# A nanobody at the surface of a BrnT family toxin

The target, a bacterial BrnT family toxin: MIFDWDDLKAESNKSKHGVSFSEAATSFSDPNAIEFLDGKNSDKEDRWILVGLSSKLQLLLIVFVEREEKVIRIVSARKAVKDEINQYFSRIKK

The starting nanobody: DVQLVESGGGLVQPGGSLRLSCAASGDTISRYKMGWYRQAPGKQRELVATINPFGNTNYADSVKGRFTISRDNAKNTVYLQMNSLRPEDTAVYYCNAELVLTIFETAEYWGQGTLVTVSS

This is the structural model for those sequences.
Amino acid sequence: MIFDWDDLKAESNKSKHGVSFSEAATSFSDPNAIEFLDGKNSDKEDRWILVGLSSKLQLLLIVFVEREEKVIRIVSARKAVKDEINQYFSRIKK
Amino acid sequence: DVQLVESGGGLVQPGGSLRLSCAASGDTISRYKMGWYRQAPGKQRELVATINPFGNTNYADSVKGRFTISRDNAKNTVYLQMNSLRPEDTAVYYCNAELVLTIFETAEYWGQGTLVTVSS
Repeated sequence: MIFDWDDLKAESNKSKHGVSFSEAATSFSDPNAIEFLDGKNSDKEDRWILVGLSSKLQLLLIVFVEREEKVIRIVSARKAVKDEINQYFSRIKK
Repeated sequence: DVQLVESGGGLVQPGGSLRLSCAASGDTISRYKMGWYRQAPGKQRELVATINPFGNTNYADSVKGRFTISRDNAKNTVYLQMNSLRPEDTAVYYCNAELVLTIFETAEYWGQGTLVTVSS
């Protein structure tokens, strides 16, 4: 799995949300991560949402697209909010 | 609705191999997180392996290096290749399909199971 992103968007995201895309990429290794389509955006590619723990043990919500086979482009990342945290942990109990 | 049908279970000697199949119908599985679970007699069902829509896999420690999950979206089928089988792998194996619709809403489907017995 290979990650890329727009460097200006990564800087903007870090300034706005306090989350680097380098840290966000580590959440893709979380075996308990939740992935689903973000069906609200009209784009030539489907956007996905991942909710997963980073290597720093921070639960993140990450918006991404799959470009080519196994290339993940990170679009935005932020810390998960209360309801998202609750959903993540409720699924681990299964 | 998704229907899942497992096949390929049977009796095998320790050190042998089996390949389980899970054929899906009713929807395409390309957006689903697919998984194999197992339940031995008198034990709780446990996760064996998962594969997400992007091909990222996860394995229980007890099977890592011996079992391989794979998916063929064109055939709407998920596989579990089980090598170096041990008596403790004896269980009913279940296929699971999970579709996350939103962070608050999922759809989940289970197969009926296929029995794997590893015995001399």

Residues are numbered sequentially along each chain, not by an antibody scheme. The site spanned the target's strands around Glu35, Phe36 and Trp48, the stretch from Phe28 to Pro31, and a helix bearing Asp83, Glu84, Gln87 and Arg91. The nanobody's CDR1 and CDR2 loops lay against the strands, CDR2 also reached Phe28 and Pro31, and CDR3 bridged the strands and helix.

All structures and binding changes here were computed from modelled interfaces, not measured. Each mutant was built on and compared with the baseline, the best design up to that point.

## CDR3 at the helix, CDR2 at Phe28

With tyrosine in place of Phe104, predicted binding was stronger. The ring still lay against the target's Asp83 and Gln87, and its new hydroxyl could explain an added hydrogen bond to Asp83. Nearby, the nanobody's Thr106 gained a hydrogen bond to the target's Arg91. This mutant became the baseline.

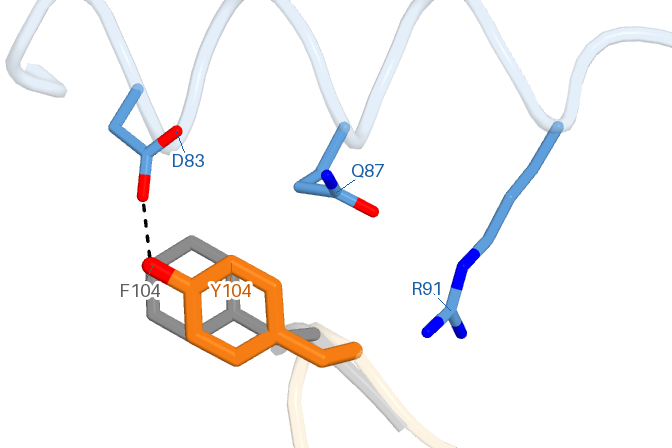
Tyrosine in place of Phe104 near Asp83, Gln87 and Arg91, with the old side chain gray, the new one orange and target residues blue. These views use one predicted model apiece and draw its polar contacts as dashes; the text follows the consensus of the predictions, so the two can differ.

Leucine in place of Arg31, glycine in place of Pro53, valine in place of Thr102 and tryptophan in place of Tyr104 together gave much weaker predicted binding. No reliable bound arrangement emerged. Arg31 and Pro53 had rested on the target's Trp48, and Tyr104 had bonded to its Asp83, but no single mutation could be blamed.

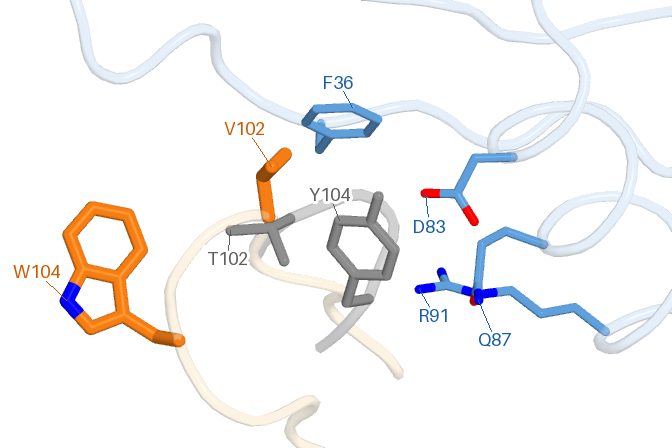
Tryptophan at 104 and valine at 102, overlaid on the earlier pose near the target's Phe36, Asp83, Gln87 and Arg91.

A mutant with glutamate in place of Asn56 was expected to be a much weaker binder. It could not be placed with confidence. Asparagine had hydrogen-bonded to the backbone of the target's Phe28, and a longer, negatively charged side chain that cannot donate such a bond may have suited this spot poorly.

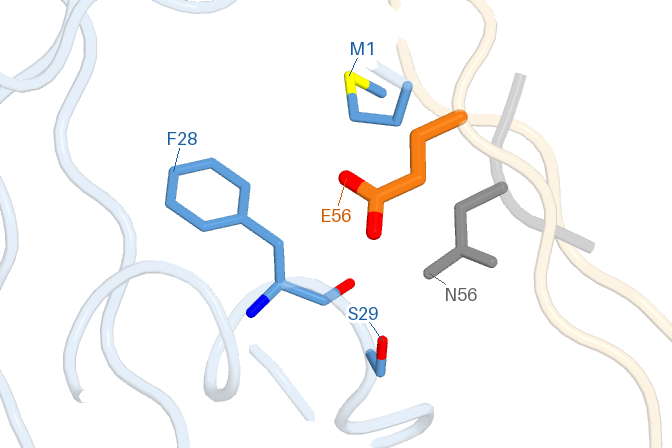
Glutamate in place of Asn56, with the target's Met1, Phe28 and Ser29.

The next mutant carried tyrosine in place of Asn56, glycine in place of Leu99, proline in place of Thr102 and leucine in place of Tyr104, and its predicted binding was far weaker. Its position on the target was uncertain. Glycine loosens a backbone and proline restricts it, so CDR3 may have changed shape, though the side chains bonding to the target's Phe28 and Asp83 were also replaced.

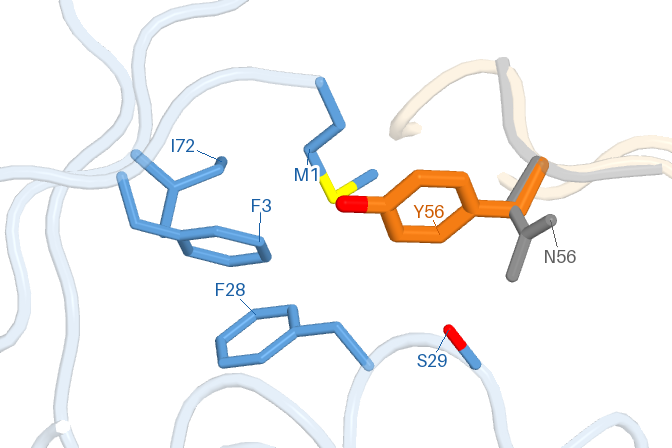
Tyrosine in place of Asn56, overlaid on the earlier pose near the target's Met1, Phe28 and Ser29.

## Around Glu35 and Arg91

Histidine in place of Phe54 made predicted binding much stronger. Phenylalanine had lain against the target's Glu35, Trp48, Phe64 and Glu66. Histidine sat instead by Met1 and Phe28 and hydrogen-bonded to Glu35, suggesting that a polar ring suited this mix of acidic and greasy residues. The nanobody's Asn52 switched its hydrogen bond from Glu35 to the backbone of the target's Asp30. The mutation was kept.

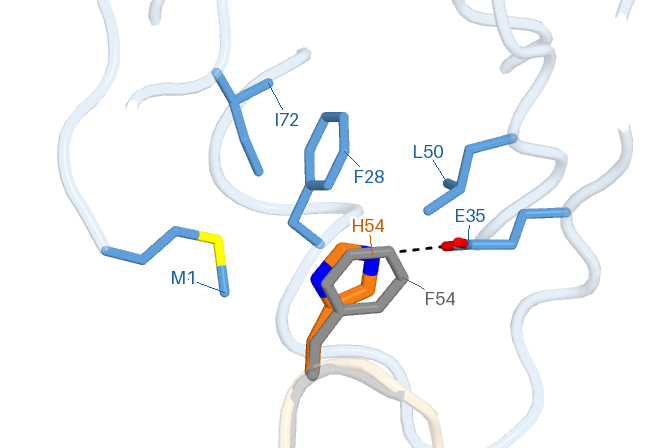
Histidine in place of Phe54 near the target's Met1, Phe28 and Glu35, with the old binder overlaid on the new pose.

Serine in place of Thr106 yielded a mutant expected to be a stronger binder, and it became the baseline. Both side chains hydrogen-bonded to the target's Arg91, so the methyl group appeared dispensable. The nanobody's Lys33 gained a bond to the backbone of the target's Pro31, but the local contacts did not explain the improvement.

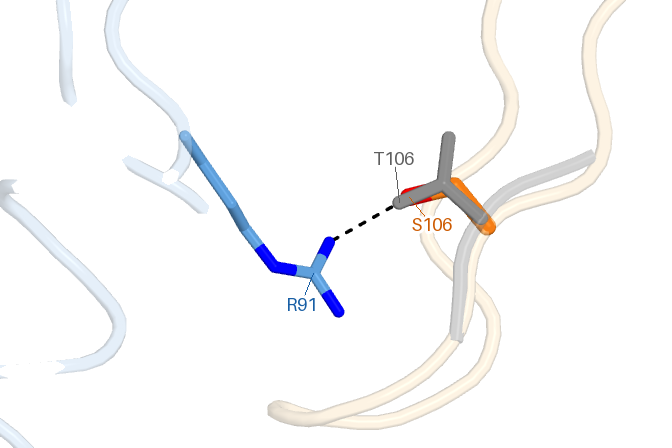
Serine in place of Thr106 beside the target's Arg91.

Predicted binding was weaker with isoleucine in place of Asn56. Isoleucine touched the target's Met1 and Phe28 but could not keep the hydrogen bond to the Phe28 backbone. The nanobody's Arg31 also lost its salt bridges to the target's Glu35 and Glu66. In this setting, the new packing apparently did not repay those losses.

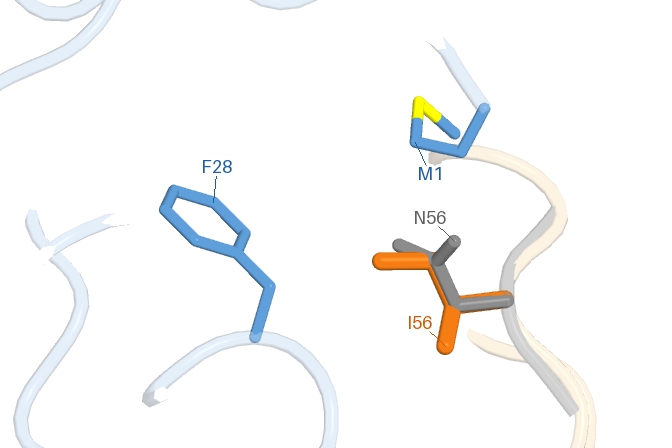
Isoleucine in place of Asn56 near the target's Met1 and Phe28, with the old binder overlaid on the new pose.

Serine in place of Thr102 left predicted binding about the same. The hydrogen bond to the target's Arg91 came from this residue's backbone, which serine preserved. Other contacts shifted without a net benefit, and threonine stayed.

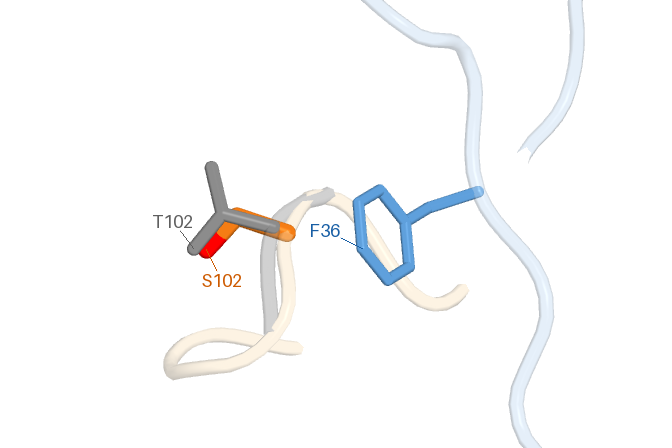
Serine in place of Thr102 near the target's Phe36.

## CDR3 and its neighbours along the strands and helix

With glycine in place of Leu101, the nanobody was expected to be a far weaker binder. The model found no convincing placement for it. Leucine had only grazed the target's Phe36 and Leu37, so its main role may have been to support the shape of CDR3.

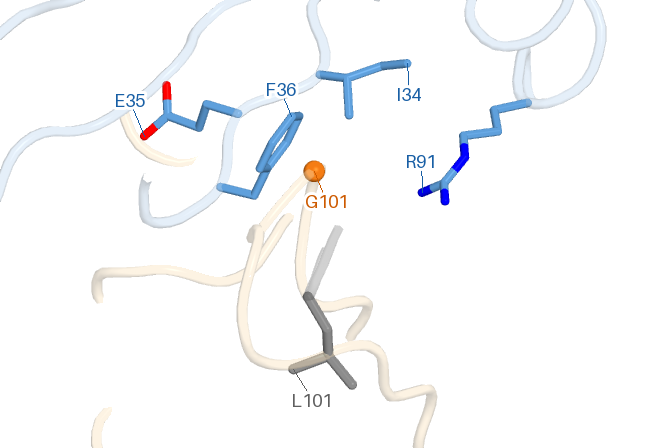
Glycine in place of Leu101, overlaid on the earlier pose near the target's Ile34, Glu35, Phe36 and Arg91.

Combining arginine in place of Pro53, tryptophan in place of Asn56, isoleucine in place of Val100 and tryptophan in place of Glu105 made predicted binding much weaker. Arg53 formed salt bridges to the target's Glu35 and Glu66, but the nanobody's Arg31 lost its own to the same partners. Trp56 still bonded to the target's Phe28 backbone, Ile100 added contact with Ile34, and Trp105 hardly reached Arg91. These contacts did not account for so large a drop.

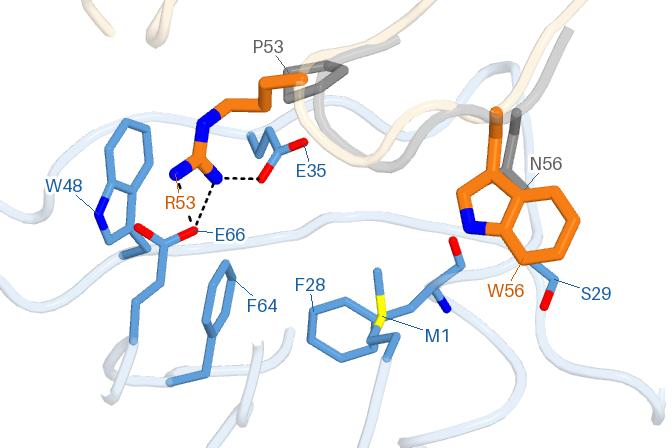
Tryptophan at 56 and arginine at 53, with the target's Phe28, Ser29, Glu35, Trp48 and Glu66.

Proline in place of Glu98 gave far weaker predicted binding. The complex could not be modelled reliably. Glutamate had formed a salt bridge with the target's Lys93, and proline both removed that charge and probably strained the backbone at the base of CDR3.

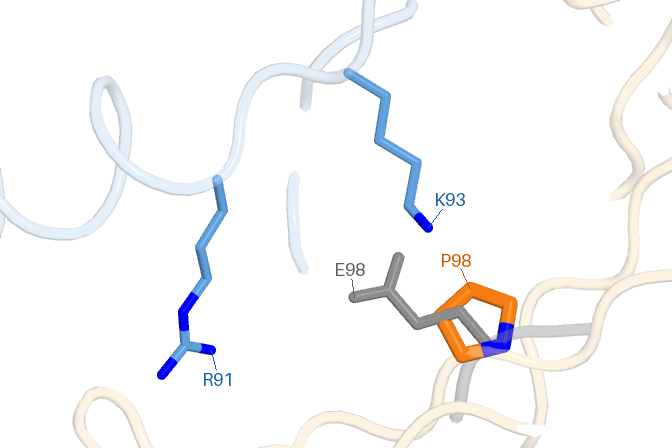
Proline in place of Glu98 near the target's Arg91 and Lys93.

A mutant with aspartate in place of Asn56, phenylalanine in place of Leu101, methionine in place of Glu105 and proline in place of Ser106 was expected to be a much weaker binder. Its bound position was unresolved. It put an acid at 56, as glutamate had, and removed the hydroxyl facing the target's Arg91, but these effects could not be separated.

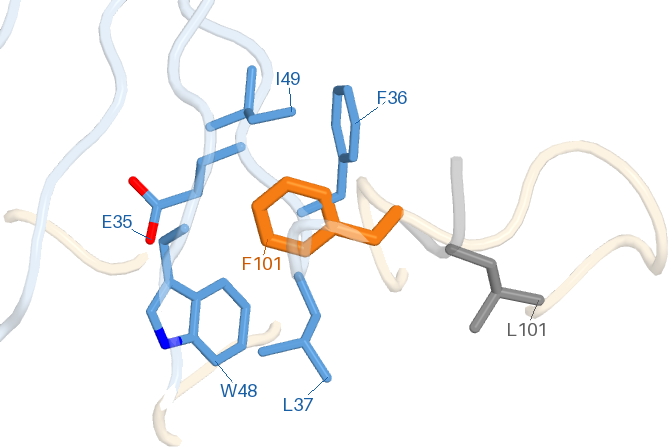
Phenylalanine in place of Leu101, overlaid on the earlier pose near the target's Phe36, Leu37 and Trp48.

Tyrosine in place of Ile103 left predicted binding much weaker. Isoleucine had nestled among the target's Phe36, Glu84 and Gln87. Tyrosine reached Leu61 and hydrogen-bonded to Glu84, but lost Gln87, while the nanobody's Tyr104 and Ser106 lost their bonds to the target's Arg91. The larger ring probably displaced its neighbours.

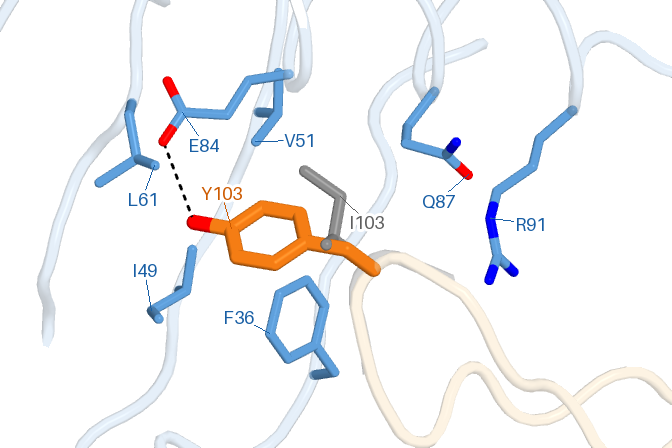
Tyrosine in place of Ile103 among the target's Phe36, Leu61, Glu84, Gln87 and Arg91.

## Lys93, the acidic patch and Phe36

Glutamate in place of Lys33, serine in place of Asn52, isoleucine in place of Asn56 and serine in place of Thr102 together made predicted binding stronger. Glu33 formed a salt bridge with the target's Lys93, Ser52 hydrogen-bonded to Glu35, and Ile56 rested on Phe28 and Pro31. Ser102 lacked the earlier backbone bond to Arg91. Alone, Ile56 had weakened predicted binding and Ser102 had been neutral, so the gain may have come from positions 33 and 52 or from the combination. All four were carried forward.

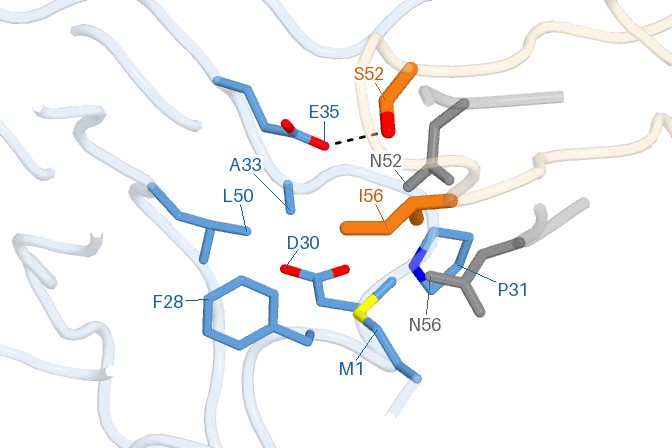
Isoleucine at 56 and serine at 52, with the target's Phe28, Asp30, Pro31 and Glu35.

Arginine in place of His54 produced a mutant expected to be a far weaker binder. In this baseline, histidine hydrogen-bonded to the target's Glu35 and Glu66 while fitting against Trp48, Phe64 and Ile72. Arginine formed salt bridges with both acids but lost Trp48 and Ile72, and the nanobody's Ser52 lost its bond to Glu35. A compact polar ring seemed to matter more than a full positive charge.

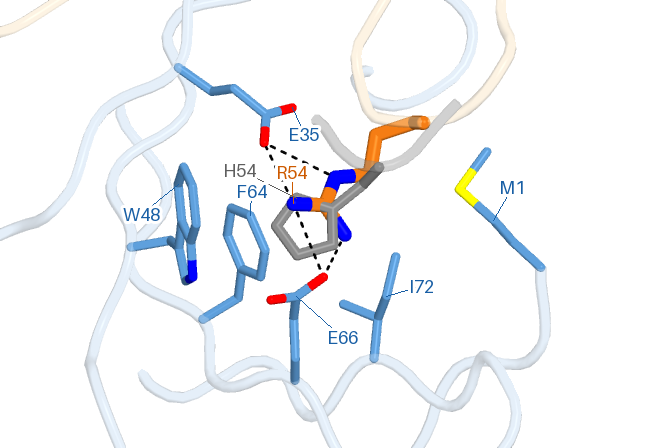
Arginine in place of His54 among the target's Glu35, Trp48, Phe64, Glu66 and Ile72.

With threonine in place of Ser102, predicted binding was essentially unchanged. Either residue only brushed the target's Phe36. The nanobody's Ile103 gained a backbone bond to the target's Arg91 while Tyr104 lost contact with Asp83, and serine stayed.

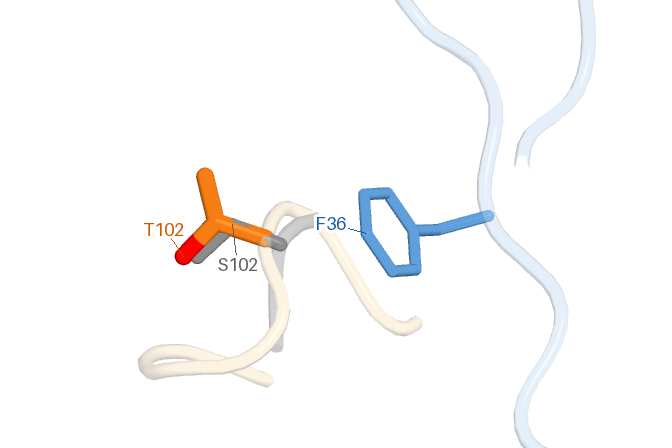
Threonine in place of Ser102 near the target's Phe36.

## The whole interface

The best design carried Glu33, Ser52, His54, Ile56, Ser102, Tyr104 and Ser106. Its interface was modelled with confidence, and its predicted binding was much stronger than that of the starting nanobody.

Its sequence: DVQLVESGGGLVQPGGSLRLSCAASGDTISRYEMGWYRQAPGKQRELVATISPHGITNYADSVKGRFTISRDNAKNTVYLQMNSLRPEDTAVYYCNAELVLSIYESAEYWGQGTLVTVSS

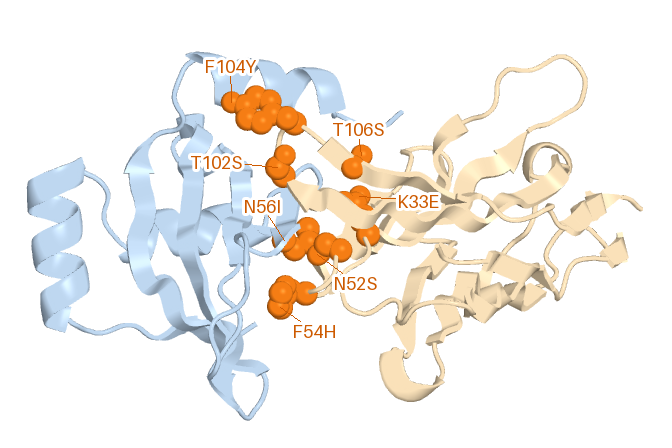
The final complex, with the target pale blue, the nanobody pale orange and side chains that differ from the start as orange spheres.

The predictions favored a compact polar ring at nanobody position 54, able to bond to the target's Glu35 and Glu66 while touching its aromatic residues. In CDR3 they favored a branched aliphatic residue at 103 against the target's Phe36, tyrosine at 104 by Asp83, a small hydroxyl at 106 by Arg91, and leucine retained at 101. Glutamate at 98 faced the target's basic Arg91 and Lys93. Glu33 and Ser52 also found suitable partners, though neither was tested alone. Position 102 accepted serine or threonine, while isoleucine at 56 was favored only alongside other mutations.

The predictions argued against glutamate at 56, arginine at 54, tyrosine at 103, glycine at 101 and proline at 98. A new hydrogen bond or salt bridge was no guarantee of stronger predicted binding, particularly when neighbouring residues lost theirs.